Q: How does a nanobody grip a surface where glutamates sit among aromatic and aliphatic side chains? That is the problem on this carbonic anhydrase from the Parcubacteria group.

The target sequence is: MAPEEPSSHSCQAVVLHCIDFRFKKELDTYLNQRFPKGYDLISLAGSCMGLLSDEDHRKLLLEQFQISSRLHHPKTIALVQHEDCGAYGGSGAFRTPEEELEHQGQELQKASVLLKEHFSQHQIETYFIGLSGELVSM

The starting nanobody is: QVQLVESGGGLVQPGGSLRLSCVDSRSILVVYARNWYRQAPGKERELVAALLVGGRIEYADSVKGRFTISRDNAKNTVYLQMRDLKPEDTAVYYCNLLQSPKEEDPPWGQGTQVTVSS

Predicted starting complex, target first:
Amino acid sequence: MAPEEPSSHSCQAVVLHCIDFRFKKELDTYLNQRFPKGYDLISLAGSCMGLLSDEDHRKLLLEQFQISSRLHHPKTIALVQHEDCGAYGGSGAFRTPEEELEHQGQELQKASVLLKEHFSQHQIETYFIGLSGELVSM
Amino acid sequence: QVQLVESGGGLVQPGGSLRLSCVDSRSILVVYARNWYRQAPGKERELVAALLVGGRIEYADSVKGRFTISRDNAKNTVYLQMRDLKPEDTAVYYCNLLQSPKEEDPPWGQGTQVTVSS
């Protein structure tokens, strides 16, 4: 049974990403392709860092996910970290690009575990976006 | 898993050049690495060049300075420009695309034959 879109007030995903403007065009292109029926967007400097490092930011972000879930019923939470993130000290804080990617992958994994505890019914997707504009599934 | 199509191989004399193409007709936007491999008769498949997220490029020592990997975003095509070809470059060349650092290699395609012979 394909409903007549009784959820004209619903979307496919809620997405957490960083405010960094350098990645906006490419991320928007992918998200529109991945979630063509719509997605909610939460922007915070450092993205997943807000879930992991500061109780006040974590509370704020969890409230946003809860609001999105209640009002728009997304089935997917997507988490996006990016290359050269200022909240993490930029790429220069890492000895190699591989170390940066690994670290951001670990942040995504930790954030996923935390979110699964609060949103057990959601699918969680995790991405890293590089300065070239390409996304990596983490 | 994503399988791409290789082309551009052929027969060339030593010192010659070829440009191989690897076409992603599905316009995949999630990419960790775009790789070129080769397999010579009786040898294991080996990585020749990789274009990694962030624009970083890696080459096998045996081809550094002679081969160049590049991408044309408008054509969704990755190239391997091969210059100063040598008989030891004779092999079937394969490309692949990985969407995650943890992804296993997709099934290999037919590849494109490069033969360097006088």
């Amino acid at each position: 049974m394909a409903p007549e879109e009784p959820s004209s007030h619903s979307c496919q995903a809620v997405v957490l990403h960083c405010i960094d403007f350098r990645f906006k065009k490419e991320l928007d292109t992918y998200l529109n392709q991945r979630f063509p029926k719509g997605y909610d967007l939460i922007s915070l400097a450092g993205s997943c860092m807000g879930l992991l490092s500061d109780e006040d930011h974590r509370k704020l972000l969890l409230e946003q996910f809860q609001i999105s879930s209640r009002l728009h019923h997304p089935k997917t939470i997507a988490l996006v970290q990016h290359e050269d993130c200022g909240a993490y000290g930029g790429s220069g804080a890492f000895r190699t690009p591989e170390e940066e990617l690994e670290h951001q992958g670990q942040e995504l994994q930790k954030a996923s575990v935390l979110l699964k505890e609060h949103f057990s019914q959601h699918q969680i997707e995790t991405y890293f976006i590089g300065l070239s504009g390409e996304l990596v599934s983490m | 898993q994503v399988q791409l199509v290789e082309s551009g191989g052929g027969l060339v004399q030593p010192g010659g050049s070829l440009r191989l193409s690897c076409v992603d007709s599905r316009s995949i936007l999630v990419v960790y690495a775009r790789n070129w491999y080769r397999q010579a008769p009786g040898k294991e498949r080996e990585l020749v060049a990789a274009l990694l997220v962030g624009g970083r490029i890696e080459y096998a020592d045996s081809v550094k300075g002679r081969f160049t990997i590049s991408r044309d975003n408008a054509k969704n095509t990755v190239y391997l420009q091969m210059r100063d070809l040598k008989p030891e470059d004779t092999a079937v060349y394969y490309c692949n695309l990985l969407q995650s650092p943890k992804e296993e290699d997709p099934p290999w395609g037919q590849g494109t034959q490069v033969t360097v012979s006088s």

A: In general, covering nonpolar groups pays, while taking water from a charge costs energy unless a partner replaces it. Every structure and every effect on binding described here is computed rather than measured. Numbering is sequential along each chain and follows no antibody scheme.

Q: What does L29G, in the binder's CDR1, do?

A: It is disfavored by the calculation, so the start remains the running best. Glycine removes a nonpolar side chain and loosens the backbone, but neither design can be placed reliably on the target, so no contacts explain the result.

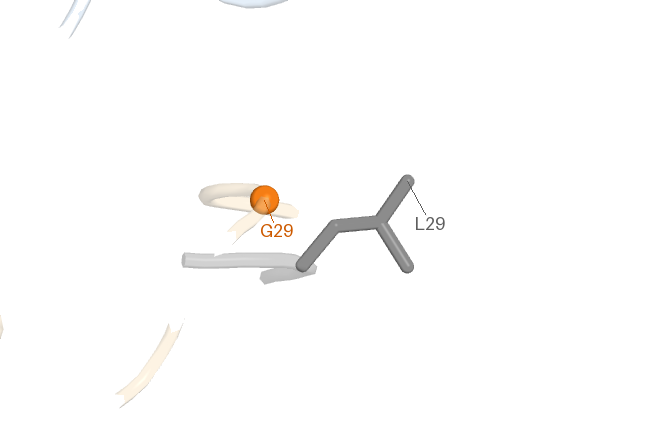
L29G, with the old binder laid onto the new pose and no target residue near enough to draw; close-ups show old side chains gray, new ones orange and target residues blue. Throughout, dashed lines are the polar contacts of just the one model drawn; the text follows the consensus of the predictions, so the two can differ.

Q: And L29T/G55L/P101I, with a mutation in each CDR?

A: Computed binding goes down, and the start stays. The pose is still uncertain, and the effects of these mutations cannot be separated.

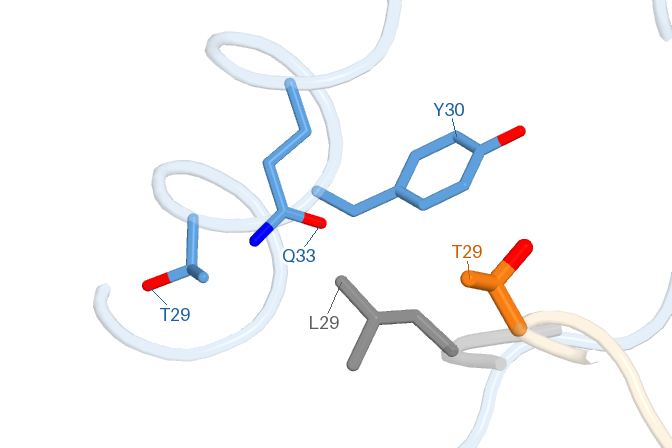
Binder mutation L29T, with target T29, Y30 and Q33.

Q: What about L29G/G54P, which adds a proline in CDR2?

A: This pair is predicted to be helpful and becomes the running best. A definite pose appears, with binder G29 hydrogen-bonded backbone to backbone with target L135, and binder P54 resting against target P97. Since L29G alone is disfavored, G54P makes the difference, at least alongside that glycine. Proline may stiffen CDR2 in a shape that fits.

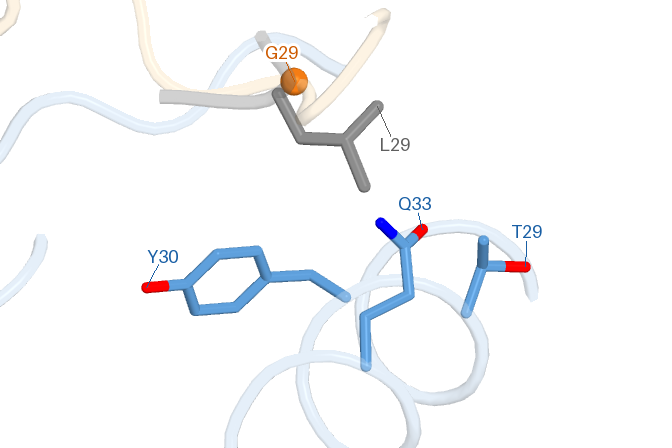
L29G, with target T29, Y30 and Q33.

Q: How does R56K, also in CDR2, fare?

A: It is predicted to be harmless but brings no real gain, so arginine stays. Either side chain lies against target E98 and forms a salt bridge with it, which suggests that the two positive groups serve equally well.

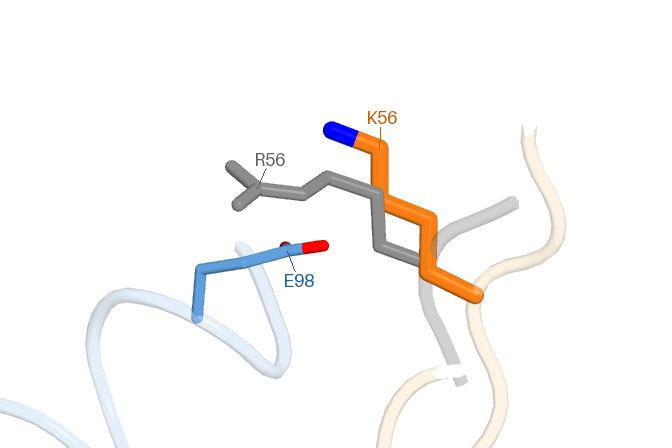
R56K, with target E98.

Q: And G55R, next door?

A: Computed binding goes up sharply, and this mutant becomes the running best. Glycine has no steady contact, whereas arginine lies against target E83 and P97 and forms salt bridges with E83 and E100. A long, positive side chain plausibly suits this acidic patch. Binder R34 also gains packing against target E134, and binder P54 against target F128, although binder E58 now sits near the like charge of target E98.

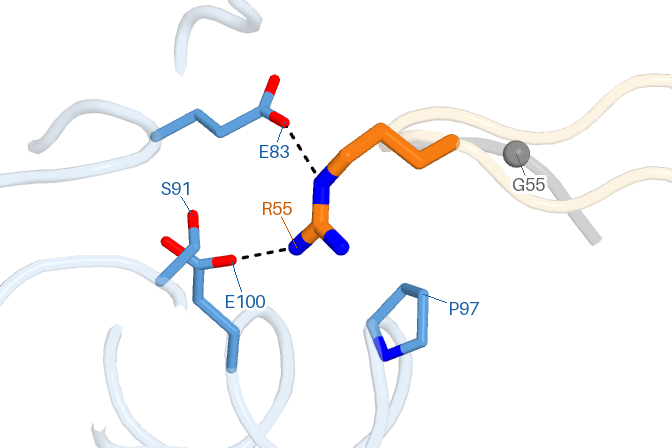
G55R, with target E83, S91, P97 and E100.

Q: What happens with V30P in CDR1?

A: The calculation disfavors it, and valine stays. Valine touches target Y30 and L135; proline adds Y127, V136 and S137, while binder S27 and I28 gain hydrogen bonds to target Q33. However, binder G29 loses its backbone bond to target L135, and binder R34 and P54 lose packing against target E134 and E83 respectively. Proline's constrained backbone may cost more than the wider contact returns.

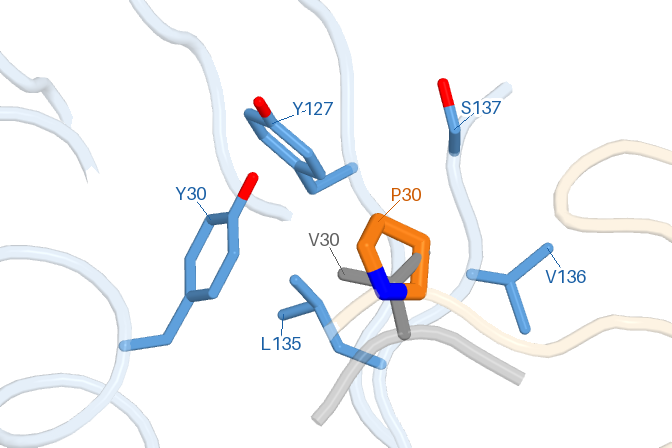
V30P, with target Y30, Y127, L135, V136 and S137.

Q: What about Y32H/S100E/P101A, across CDR1 and CDR3?

A: It is predicted to be very harmful and is dropped. In the running best, binder Y32 lies against target L101 and V136, binder S100 hydrogen-bonds to the backbone of target S137, and binder P101 covers target V136 and M138. The mutant has no reliable pose. Lost nonpolar cover is a plausible cause, but no single mutation can be blamed.

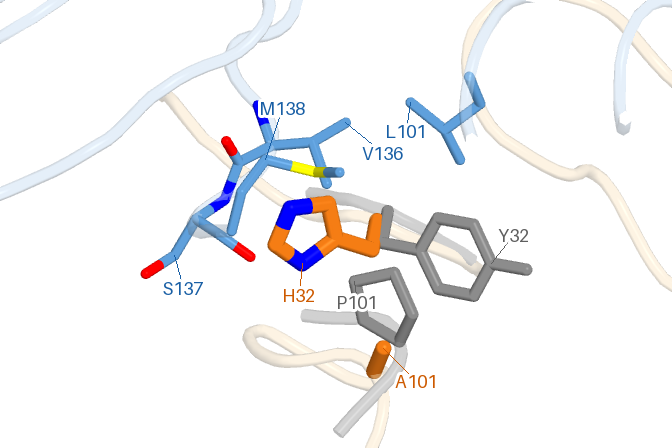
P101A and Y32H, with the mutant laid onto the earlier pose beside target L101, V136, S137 and M138.

Q: And P101V by itself?

A: Computed binding goes down steeply, so proline stays. Valine still reaches target M138 but loses V136, and binder R71 replaces R34 in packing against target E134. Both side chains are nonpolar and similar in size, so proline's ring shape or its hold on the CDR3 backbone probably matters.

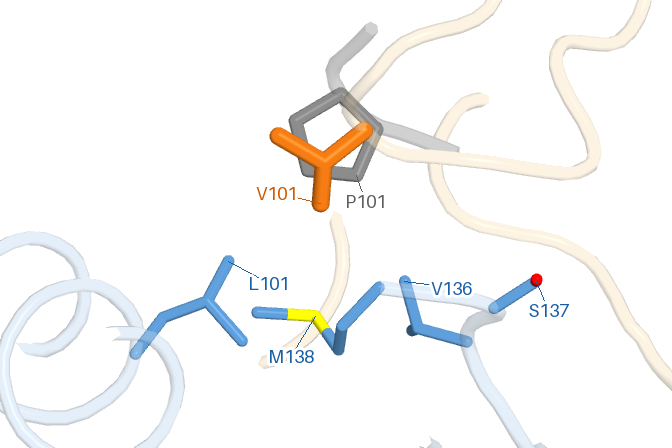
P101V, with target L101, V136, S137 and M138.

Q: How does G29A/R34G/E58L, in CDR1 and CDR2, compare?

A: It is strongly disfavored by the calculation and is not kept. The running best has a backbone bond from binder G29 to target L135 and a salt bridge from binder R34 to target E134; the mutant cannot be placed with confidence. Losing that bridge might outweigh any relief of repulsion between binder E58 and target E98, but the effects are not isolated.

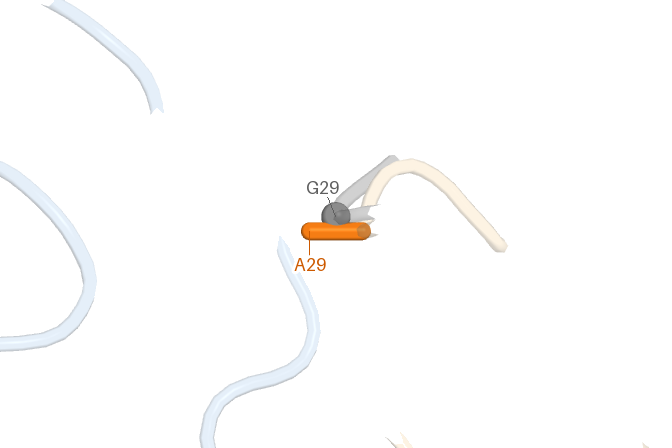
G29A, with no target residue near enough to draw.

Q: What does G29F do on its own?

A: Computed binding is about unchanged, and glycine stays. Phenylalanine keeps the backbone bond to target L135 and adds contact with target T29, Y30 and Q33. Binder V30 gains contact with target S137, while binder K102 loses a hydrogen bond to the backbone of target M138. There seems to be room for a ring here, but no net reward.

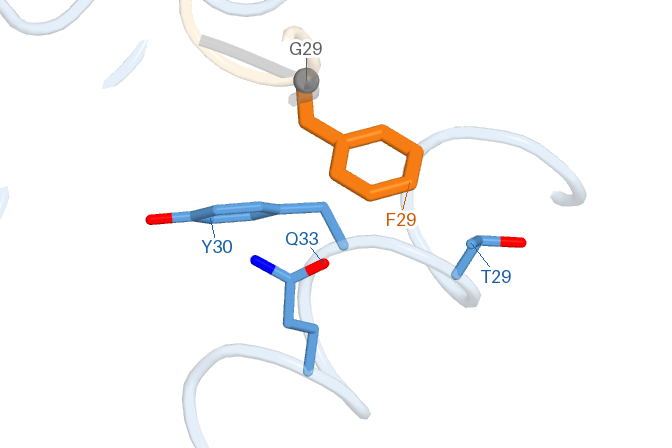
G29F, with target T29, Y30 and Q33.

Q: And V30T, at the neighboring position?

A: The calculation favors it, making it the running best. Threonine keeps valine's contacts with target Y30 and L135 and adds Y127, V136 and S137. Binder S27 and I28 gain hydrogen bonds to target Q33. Binder G29 loses its bond to target L135, and target E134 loses packing from binder R34 and a hydrogen bond from binder N73.

This closely resembles V30P, so contacts alone do not explain the opposite outcomes. Threonine may allow the arrangement with less strain, since it keeps valine's branched shape and backbone NH.

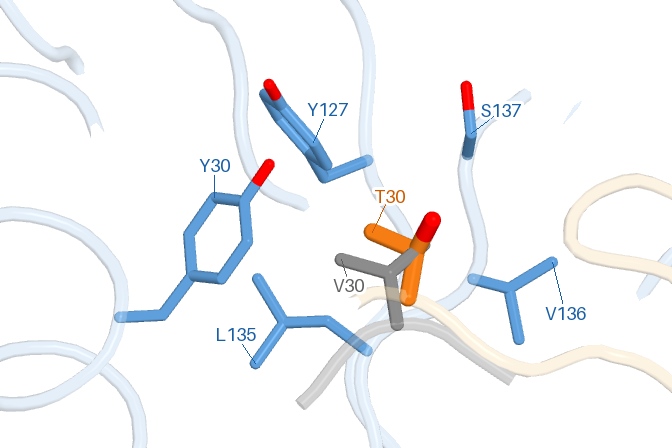
V30T, with target Y30, Y127, L135, V136 and S137.

Q: What comes of I28V/I57T, in CDR1 and CDR2?

A: Computed binding goes up, and both are carried forward. Binder V28, like the isoleucine, lies against target T29, Y30 and Q33 and bonds to Q33 through its backbone. Binder position 57 has no lasting contact either way. Binder R55 gains a hydrogen bond to target S91, which may contribute, but neither mutation can be credited alone.

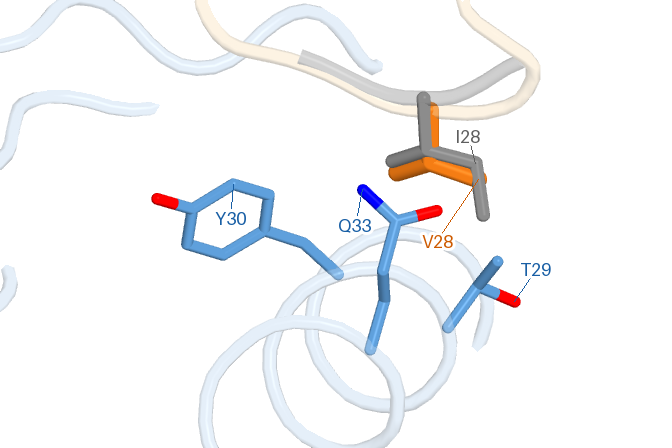
I28V, with target T29, Y30 and Q33.

Q: And A33G/L52K/L98E, one in each of the binder's CDRs?

A: Together they are predicted to be helpful, and they join the running best. None of these positions touches the target steadily before or after, so the contacts offer no explanation. An indirect effect on loop shape is possible.

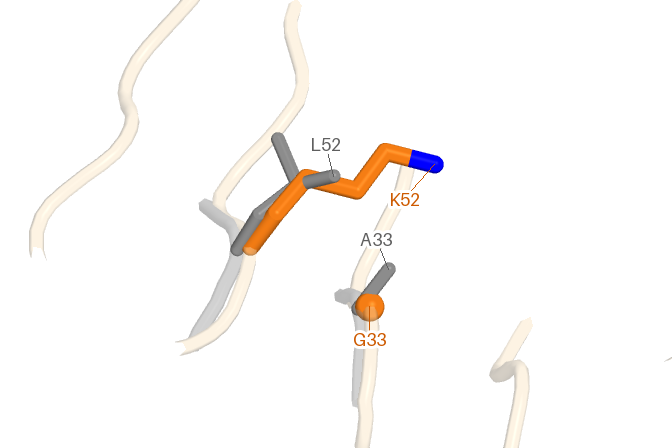
A33G and L52K, with no target residue near enough to draw.

Q: What about R55G, restoring the starting residue in CDR2?

A: It is predicted to be harmful, so arginine stays. Glycine only grazes target P97, giving up the salt bridges to target E83 and E100 and the hydrogen bond to S91. Binder V53 also loses target F128, and binder N73 its bond to the backbone of target S132. This supports the inference that arginine anchors CDR2.

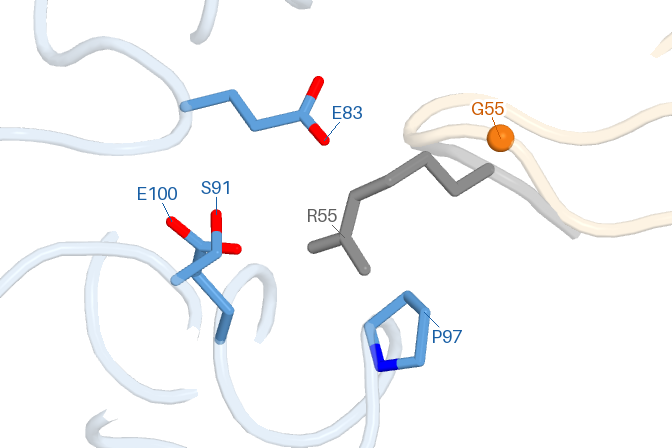
R55G, with target E83, S91, P97 and E100.

Q: How does Y32G/P101D, in CDR1 and CDR3, fare?

A: Computed binding goes down a long way, and the running best stands. Binder Y32 and P101 together cover target L101, V136 and M138, and without them no dependable pose emerges. Glycine offers no side chain and aspartate is costly to bury, which may explain the loss, though their shares are unknown.

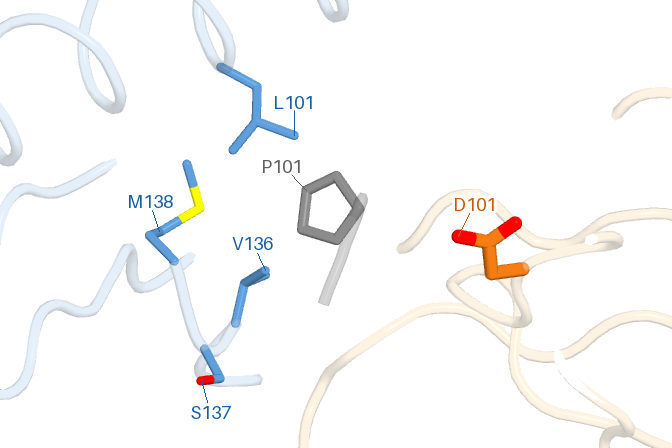
P101D, with the mutant laid onto the earlier pose beside target L101, V136, S137 and M138.

Q: Which design is best overall?

A: The one carrying I28V/L29G/V30T/A33G/L52K/G54P/G55R/I57T/L98E. The calculation favors it greatly over the start, and its predicted interface is confident.

Its sequence is: QVQLVESGGGLVQPGGSLRLSCVDSRSVGTVYGRNWYRQAPGKERELVAALKVPRRTEYADSVKGRFTISRDNAKNTVYLQMRDLKPEDTAVYYCNLEQSPKEEDPPWGQGTQVTVSS

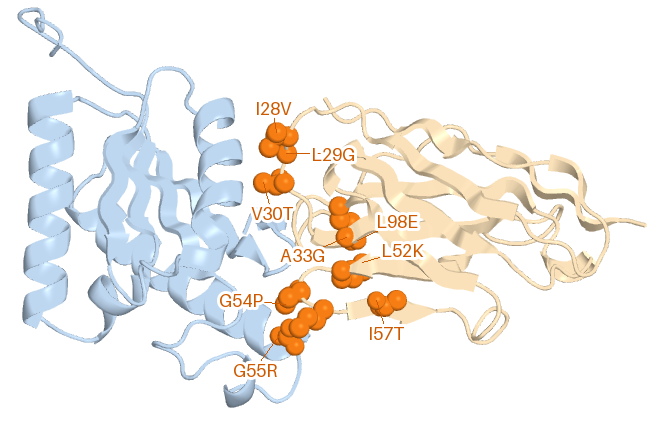
The whole final complex, with the target pale blue, the binder pale orange and side chains that differ from the start as orange spheres.

Q: So what does this target want from a binder?

A: The predictions favor positive side chains facing its glutamates: arginine at binder position 55 for target E83 and E100, and arginine or lysine at 56 for target E98. In the model, binder R34 and framework R71 also pair with target E134.

They also favor well-shaped nonpolar cover, with binder P54 against target P97, L101 and F128, binder Y32 against target L101 and V136, and binder P101 against target V136 and M138. Threonine is preferred at binder position 30, between target Y30 and the strands, while binder V31 and Q99 form backbone hydrogen bonds with target L135 and S137 respectively.

On the binder, the predictions argue against proline at 30, glycine at 55 and even a similarly sized valine at 101. Replacing Y32 or R34 also looks risky, though that evidence comes only from combined mutations.